Researcher: The target is the ribonuclease P protein component from Alphaproteobacteria, and the binder is a nanobody, numbered sequentially along its chain.

Target sequence: MLTTLRQRREFLRLASQGRKVAMPGLVLQAAPTLAQKKTGLQPSGQHNTPQQNAPQIRVGFTASKKVGNAVARNRAKRRLRALAADIIGRHGQKGTDYVLIARAQTNERKLADLQKDLCMALSKLSLWRDE

Starting nanobody: QVQLVESGGALVQPGGSLRLSCAASGFTGSISFMRWYRQAPGKEREWVAGMNVLIGRISYEDSVKGRFTISRDDARNTVYLQMNSLKPEDTAVYYCNVHARRDYWGQGTQVTVSS

The two are predicted to dock like this:
Amino acid sequence: MLTTLRQRREFLRLASQGRKVAMPGLVLQAAPTLAQKKTGLQPSGQHNTPQQNAPQIRVGFTASKKVGNAVARNRAKRRLRALAADIIGRHGQKGTDYVLIARAQTNERKLADLQKDLCMALSKLSLWRDE
Amino acid sequence: QVQLVESGGALVQPGGSLRLSCAASGFTGSISFMRWYRQAPGKEREWVAGMNVLIGRISYEDSVKGRFTISRDDARNTVYLQMNSLKPEDTAVYYCNVHARRDYWGQGTQVTVSS
Repeated sequence: MLTTLRQRREFLRLASQGRKVAMPGLVLQAAPTLAQKKTGLQPSGQHNTPQQNAPQIRVGFTASKKVGNAVARNRAKRRLRALAADIIGRHGQKGTDYVLIARAQTNERKLADLQKDLCMALSKLSLWRDE
Repeated sequence: QVQLVESGGALVQPGGSLRLSCAASGFTGSISFMRWYRQAPGKEREWVAGMNVLIGRISYEDSVKGRFTISRDDARNTVYLQMNSLKPEDTAVYYCNVHARRDYWGQGTQVTVSS
């Protein structure tokens, strides 16, 4: 259900076209997932419909330069990845792409406070799903 | 050692009321979510009510809205489910679920609504 965004163009799309909210320990960006075509394998000239969207959740992770060196940025992304699996996987609106951006305070902020940041961010963007 | 102990399940007549309790102990970290689920014989477990403790959000499954109320007693570290206007279709084993970094489950308490 939960898939990782890895392509630079997807990060750029959310940065330019997504809605966003900044919380003390993270920034959340979100946009509806676009329909995806199979990569490069369709012959030209075929009448093909685009791949139907699966109701899925995709999450990307990045870190601001102000987080620190590579070790600090990797730690911050690991913390945000665990947070996303725990909260977005269960409570995030489906059919949506998310990017979580680590901030200078991410590594110093307590886990419970980061959880609150993400829950509040989802709520502020109207992306919180009840069970 | 984390423990969740449900209590309060009973046999009641349709239209009756029950209050379920879930006593939580042994938690060392912050509790994020508190929930009630139920499972009727031969059916899958279904979510009934939930509380996001971090932001203060409470929510209910549609069929119990207006009849069931989830609440918490912080001093006793206990979550409750007040069930009013009970119907035969509310018959199930009711389970407490608490999330604190991971999910913890109680063993369940039986609620039977029958004439």

Modeller: All structures and binding effects here are computed, not measured.

Researcher: What does R to F at position 57, in the binder's CDR2, do?

Modeller: Computed binding goes down sharply. The arginine lies against the target's W128 and forms a salt bridge with its D130, whereas the variant has no reliable placement on the target. Phenylalanine cannot pair with a carboxylate, which may explain the loss.

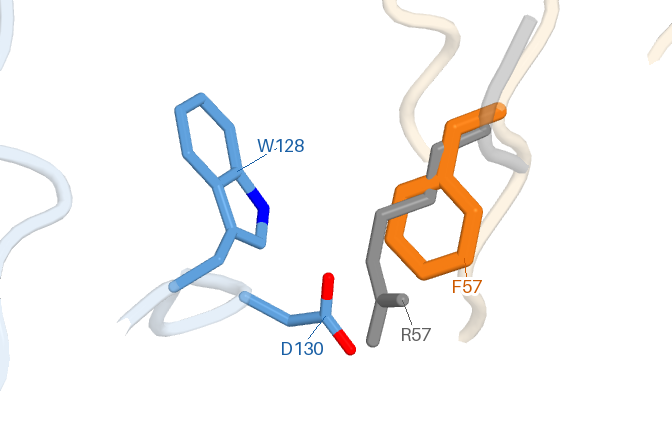
R to F at position 57 near target W128 and D130, overlaid on the parent's pose, with the old side chain gray, the new one orange and target residues blue. These views use one predicted model apiece and draw its polar contacts as dashes; a bond that most other predictions lack is treated as absent in the text.

Researcher: And R to G at position 101, in CDR3?

Modeller: Predicted binding is essentially unchanged, so the parent sequence stays. The arginine only grazes target D86 and L111, and glycine makes no lasting contact. Binder N52 also loses its packing on target W128. The long side chain at 101 seems to contribute little.

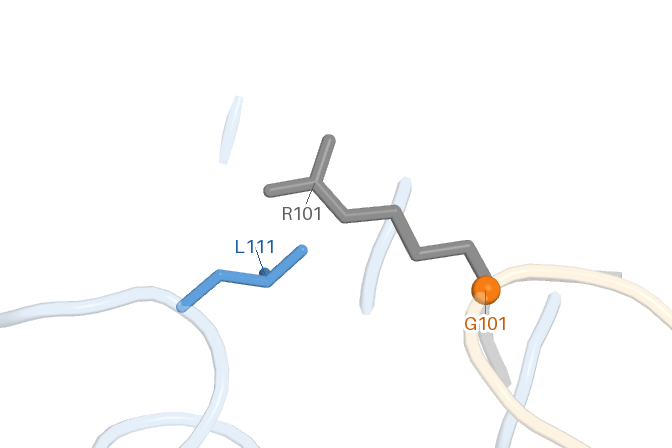
R to G at position 101, with target L111.

Researcher: What about F to A at position 33, in CDR1, with N to Y at position 52, in CDR2?

Modeller: This is a better predicted binder and becomes the parent sequence. Alanine gives up the phenylalanine's packing on target C119 and W128. Tyrosine keeps the asparagine's contact with W128, adds target H91 and D130, and hydrogen-bonds to the D130 backbone. Binder L54 gains C119, while binder I55 gains target S123 and W128. Removing one ring may make room for the other, but neither mutation is tested alone.

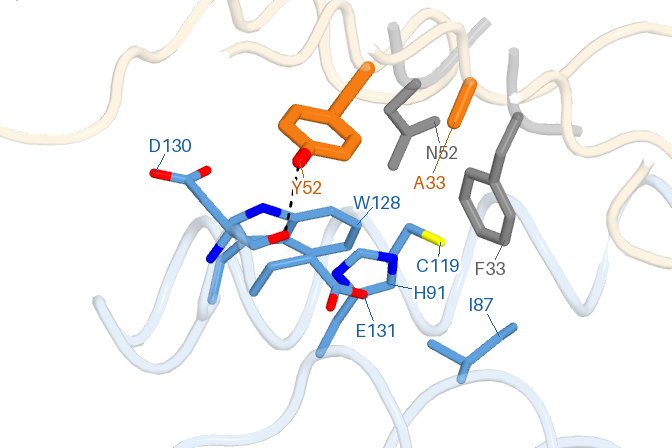
F to A at position 33 and N to Y at position 52, with target H91, C119, W128 and D130.

Researcher: On that parent, how does Y to W at position 52 fare with S to R at position 59, also in CDR2?

Modeller: It is far inferior by the score, and its binding geometry is uncertain. Binder Y52 and S59 both hydrogen-bond to target D130 in the parent. Each mutation replaces a hydroxyl-bearing side chain with a larger one, so crowding is plausible.

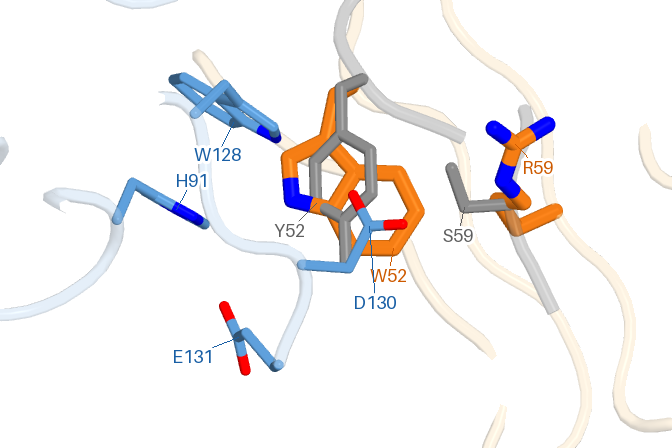
Y to W at position 52 and S to R at position 59, with target H91, W128 and D130.

Researcher: Suppose Y to W at position 52 comes with S to A at position 59 instead?

Modeller: Predicted binding is again greatly reduced, with no dependable pose. Bulk at 59 cannot be the reason here. The shared tryptophan is a suspect, but alanine also lacks the hydroxyl serine offers to target D130, so either could be responsible.

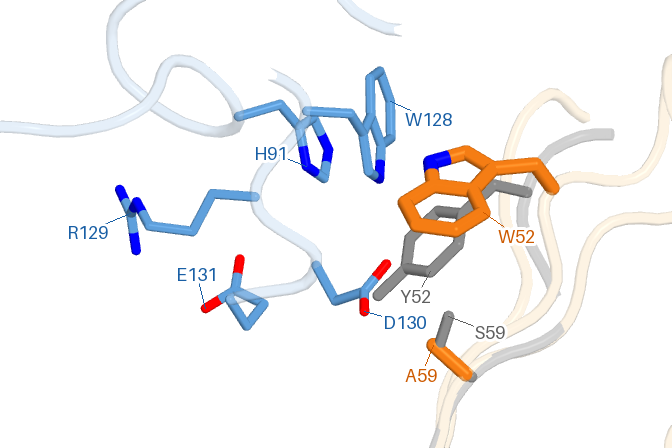
Y to W at position 52 and S to A at position 59, overlaid on the parent's pose, with target H91, W128 and D130.

Researcher: How about R to K at position 35, in CDR1, plus I to T at position 55, in CDR2?

Modeller: That is a much poorer predicted binder, with no settled orientation. Binder R35 hydrogen-bonds to target H91, and binder I55 rests on target C119, M120, S123 and W128. Lysine keeps the charge but loses the guanidinium group, while threonine offers less nonpolar surface to a largely hydrophobic patch. Either change might matter.

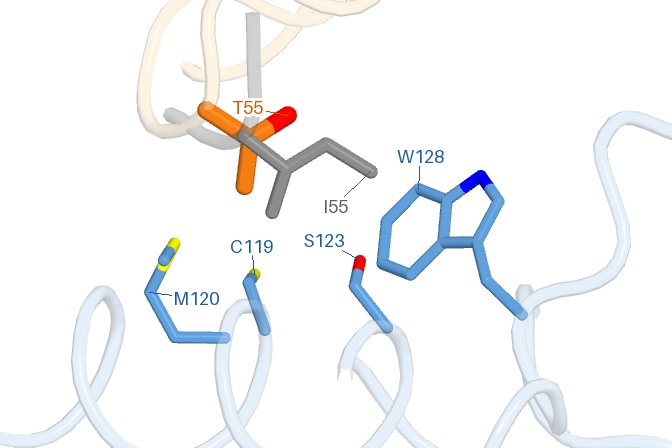
I to T at position 55, with target C119, M120, S123 and W128.

Researcher: And R to Y at position 35 together with S to Y at position 59?

Modeller: Computed binding falls steeply, and the placement is unreliable. The parent's hydrogen bonds from these positions go to target H91 and D130, respectively. Tyrosine can hydrogen-bond too, but its rigid ring may put the hydroxyl in the wrong place at either site.

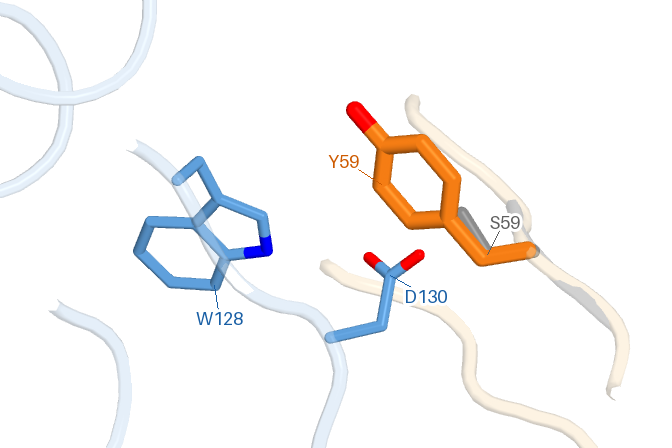
S to Y at position 59, overlaid on the parent's pose, with target W128 and D130.

Researcher: What happens with L to Q at position 54, in CDR2?

Modeller: The variant is greatly inferior by the score and finds no convincing pose. Leucine packs against C119 on a target helix. Glutamine is similar in size but polar, which suggests that this spot favors a hydrophobic side chain.

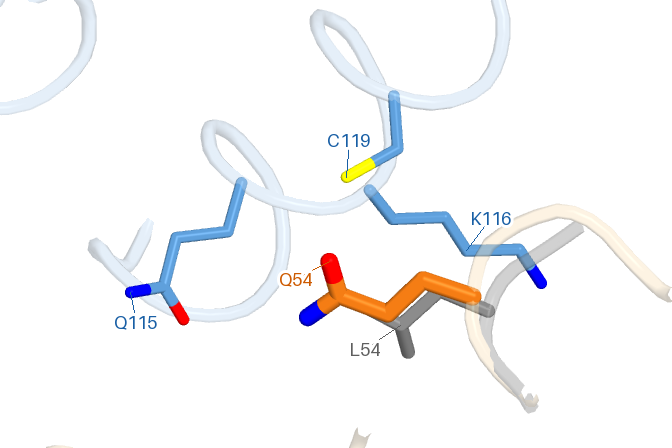
L to Q at position 54, overlaid on the parent's pose, with target Q115, K116 and C119.

Researcher: What about R to T at position 35?

Modeller: Predicted binding is heavily reduced, leaving no trustworthy pose. The arginine sits near the like charge of target R90, so removing it might seem helpful. However, it also hydrogen-bonds to target H91, which threonine is probably too short to reach.

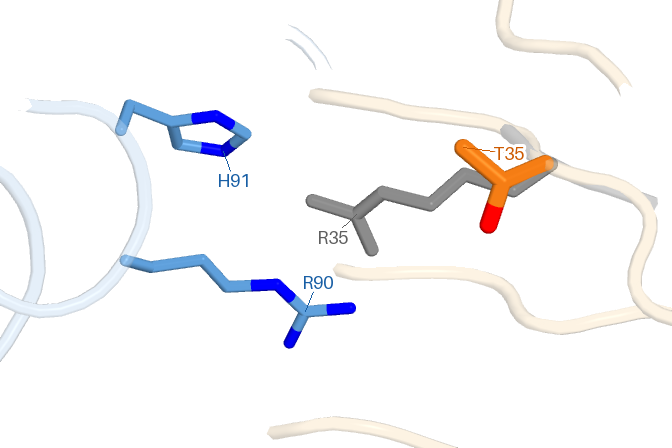
R to T at position 35, overlaid on the parent's pose, with target R90 and H91.

Researcher: And Y to P at position 52?

Modeller: It is a far poorer predicted binder whose position on the target is unresolved. Proline lacks the aromatic ring that meets target H91, W128 and D130, and cannot donate a hydrogen bond to the D130 backbone. It may also distort CDR2.

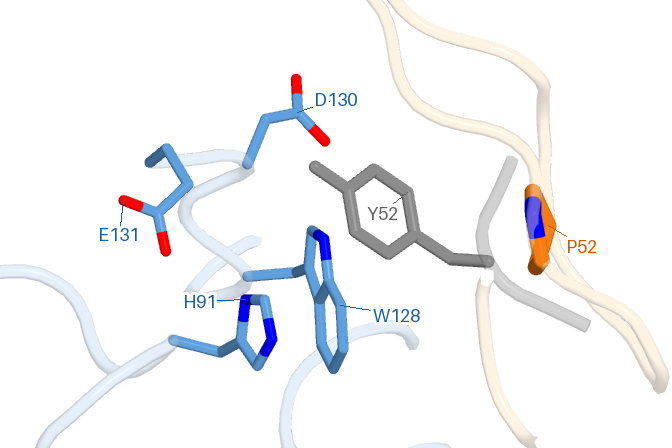
Y to P at position 52, overlaid on the parent's pose, with target H91, W128 and D130.

Researcher: How does R to M at position 35 compare with the parent?

Modeller: Computed binding goes down a long way, again without a reliable pose. Methionine is long and avoids the like charge beside target R90, but cannot replace arginine's hydrogen bond to target H91. Length alone seems insufficient, and the guanidinium group may be what suits this site.

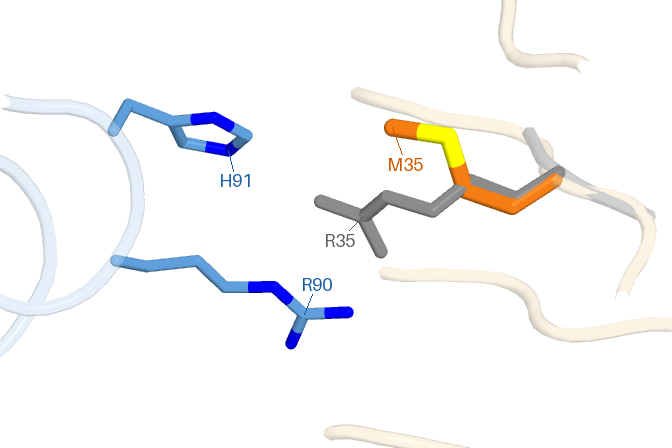
R to M at position 35, overlaid on the parent's pose, with target R90 and H91.

Researcher: What does D to N at position 103, in CDR3, do?

Modeller: Predicted binding is drastically reduced, and no firm pose emerges. The aspartate forms a salt bridge with target R90. Asparagine has nearly the same shape without the charge, which points to the charge as the important feature.

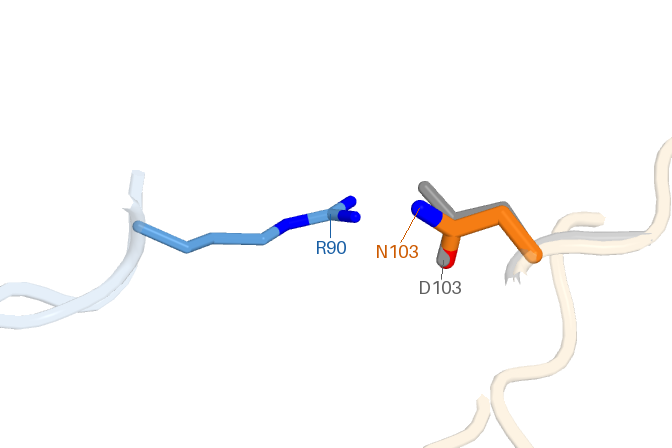
D to N at position 103, overlaid on the parent's pose, with target R90.

Researcher: And Y to M at position 52 with D to K at position 103?

Modeller: This variant is far inferior by the score, with an uncertain placement. Methionine lacks the ring and hydroxyl that tyrosine presents around target W128 and D130. Lysine puts a positive charge where aspartate pairs with target R90. Repulsion would fit the asparagine result, though the two mutations' effects cannot be separated.

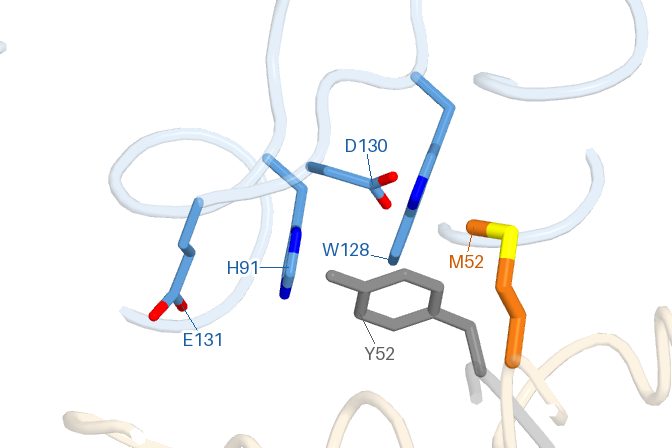
Y to M at position 52, with target H91, W128 and D130.

Researcher: What about S to V at position 30, in CDR1, with R to G at position 101?

Modeller: Predicted binding is greatly improved, and both mutations enter the parent sequence. Serine has no stable contact, whereas valine packs on A112 and Q115 of a target helix. Position 101 goes from no lasting contact to brushing target D86. Binder H99 and D103 gain packing on target R90, and binder S32 gains a hydrogen bond to target H91 as binder R35 loses its own. Glycine alone makes little difference in the starting design, so valine's nonpolar surface is the likelier cause, though they may cooperate.

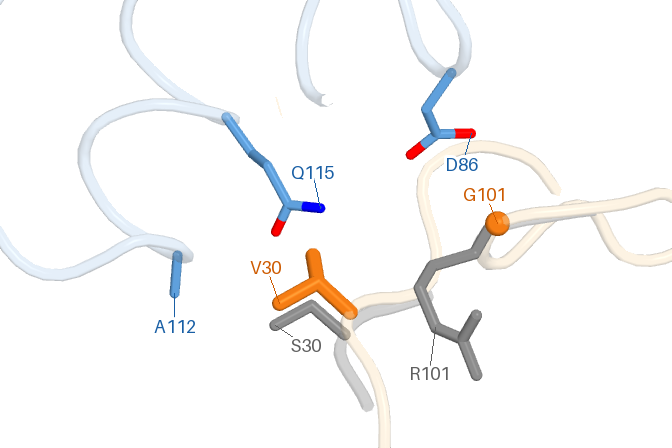
S to V at position 30 and R to G at position 101, with the old binder overlaid on the new pose beside target D86, A112 and Q115.

Researcher: From there, what does S to T at position 32, in CDR1, do?

Modeller: Computed binding goes up substantially, making this the parent sequence. Threonine keeps serine's hydrogen bond to target H91 and adds packing on H91 and C119, presumably through its extra methyl group. Binder R35 regains its bond to H91 and reaches the backbone of target R129, while binder W47 hydrogen-bonds to the backbone of target D130. Binder L54 loses its contact with C119.

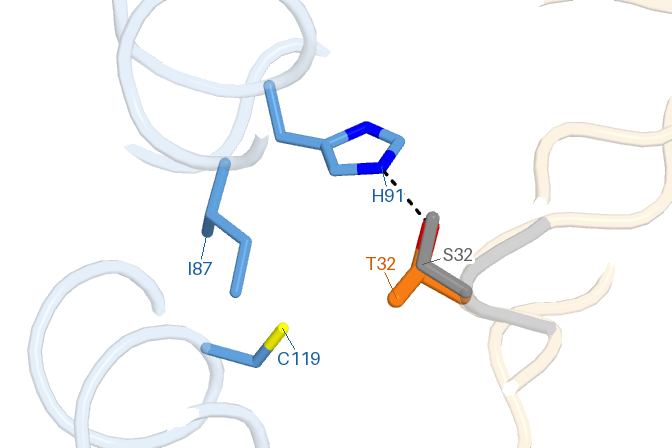
S to T at position 32, with target I87, H91 and C119.

Researcher: How does R to K at position 57 fare with G to D at position 101?

Modeller: It is a much poorer predicted binder. Lysine keeps the salt bridge to target D130, while aspartate loses glycine's slight touch on target D86. Binder T32 loses target H91 and binder V30 loses target Q115, although binder Y52 and L54 gain packing. Repulsion from D86 might shift the binder, but the lysine could also contribute.

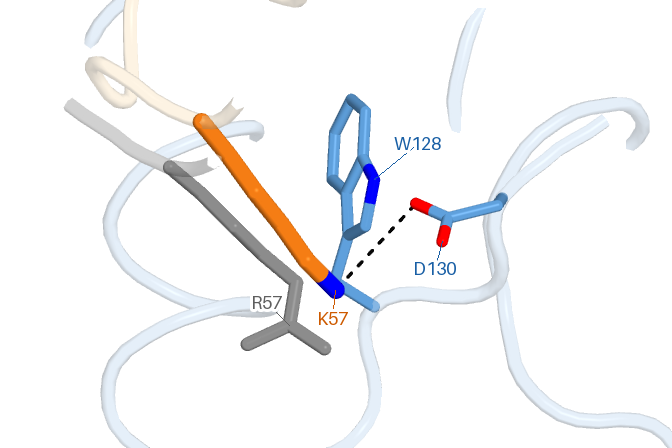
R to K at position 57, with target W128 and D130.

Researcher: And R to H at position 57?

Modeller: Predicted binding is reduced. The salt bridge to target D130 becomes a hydrogen bond. Binder R35 and W47 lose their bonds to the backbone of target R129 and D130, respectively, and binder T32 loses target C119. Shorter and mostly neutral, histidine probably holds this target loop less well.

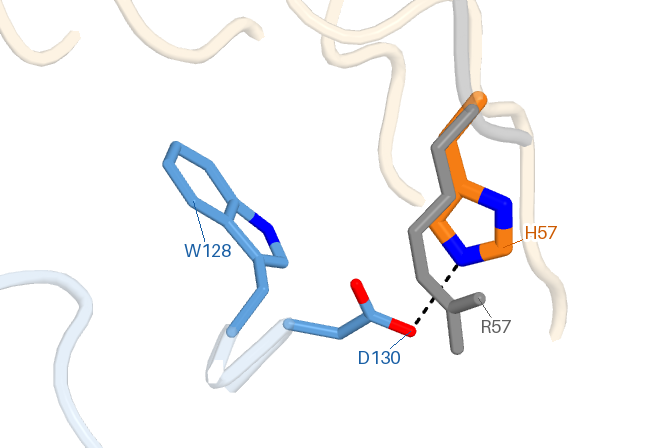
R to H at position 57, with target W128 and D130.

Researcher: What about A to Y at position 33 with I to Y at position 55?

Modeller: Computed binding drops sharply, with no credible pose. Alanine only skims target H91, and isoleucine fits against target C119, M120, S123 and W128. Added rings may overfill the space around binder Y52, though neither mutation can be singled out.

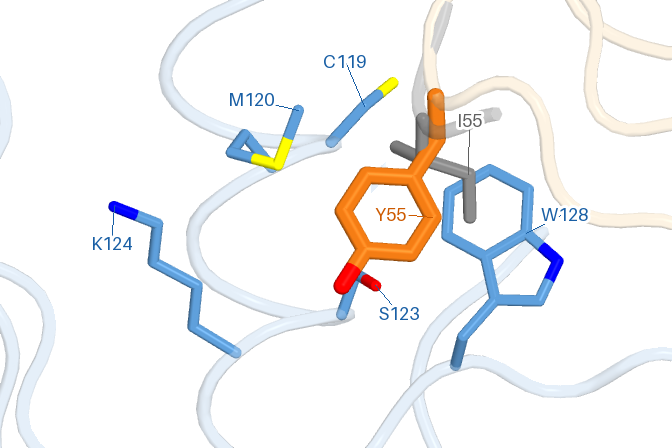
I to Y at position 55, overlaid on the parent's pose, with target C119, M120, S123 and W128.

Researcher: Which design comes out best overall?

Modeller: The one carrying V30, T32, A33, Y52 and G101. It is a far better predicted binder than the start, with a confidently modelled interface.

Final sequence: QVQLVESGGALVQPGGSLRLSCAASGFTGVITAMRWYRQAPGKEREWVAGMYVLIGRISYEDSVKGRFTISRDDARNTVYLQMNSLKPEDTAVYYCNVHAGRDYWGQGTQVTVSS

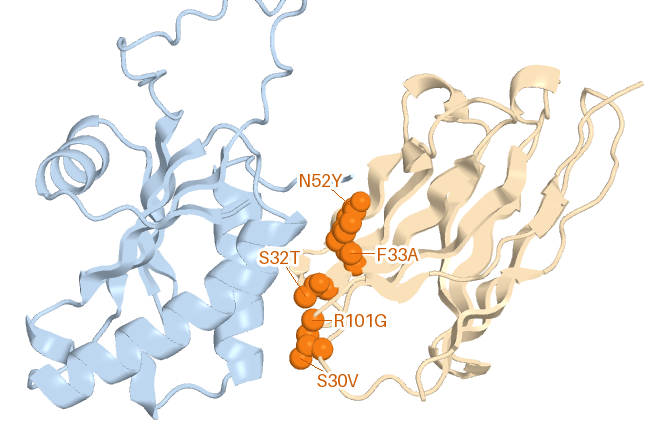
The final complex, with the target pale blue, the binder pale orange and side chains that differ from the start as orange spheres.

Researcher: What does this target want from a binder?

Modeller: The predictions favor nonpolar packing on its helical surface: binder V30 on target A112 and Q115, L54 on K116, and I55 on C119, M120, S123 and W128. Binder T32 supplies both a hydrogen bond and packing at target H91.

Around target D130, they favor arginine at binder position 57, serine at 59 and tyrosine at 52, alongside a small residue at 33. Binder R35 and W47 bond to that loop's backbone. Target R90 is best met by a negative charge at binder position 103, supported by binder Y37 and by H99, which also bonds to target D86.

They argue against replacing binder R35 despite the nearby like charge, removing the charges at 57 or 103, and putting glutamine at 54 or proline at 52. On the weaker evidence of paired mutations, also avoid extra bulk at 33, 52, 55 or 59, and an acid at 101.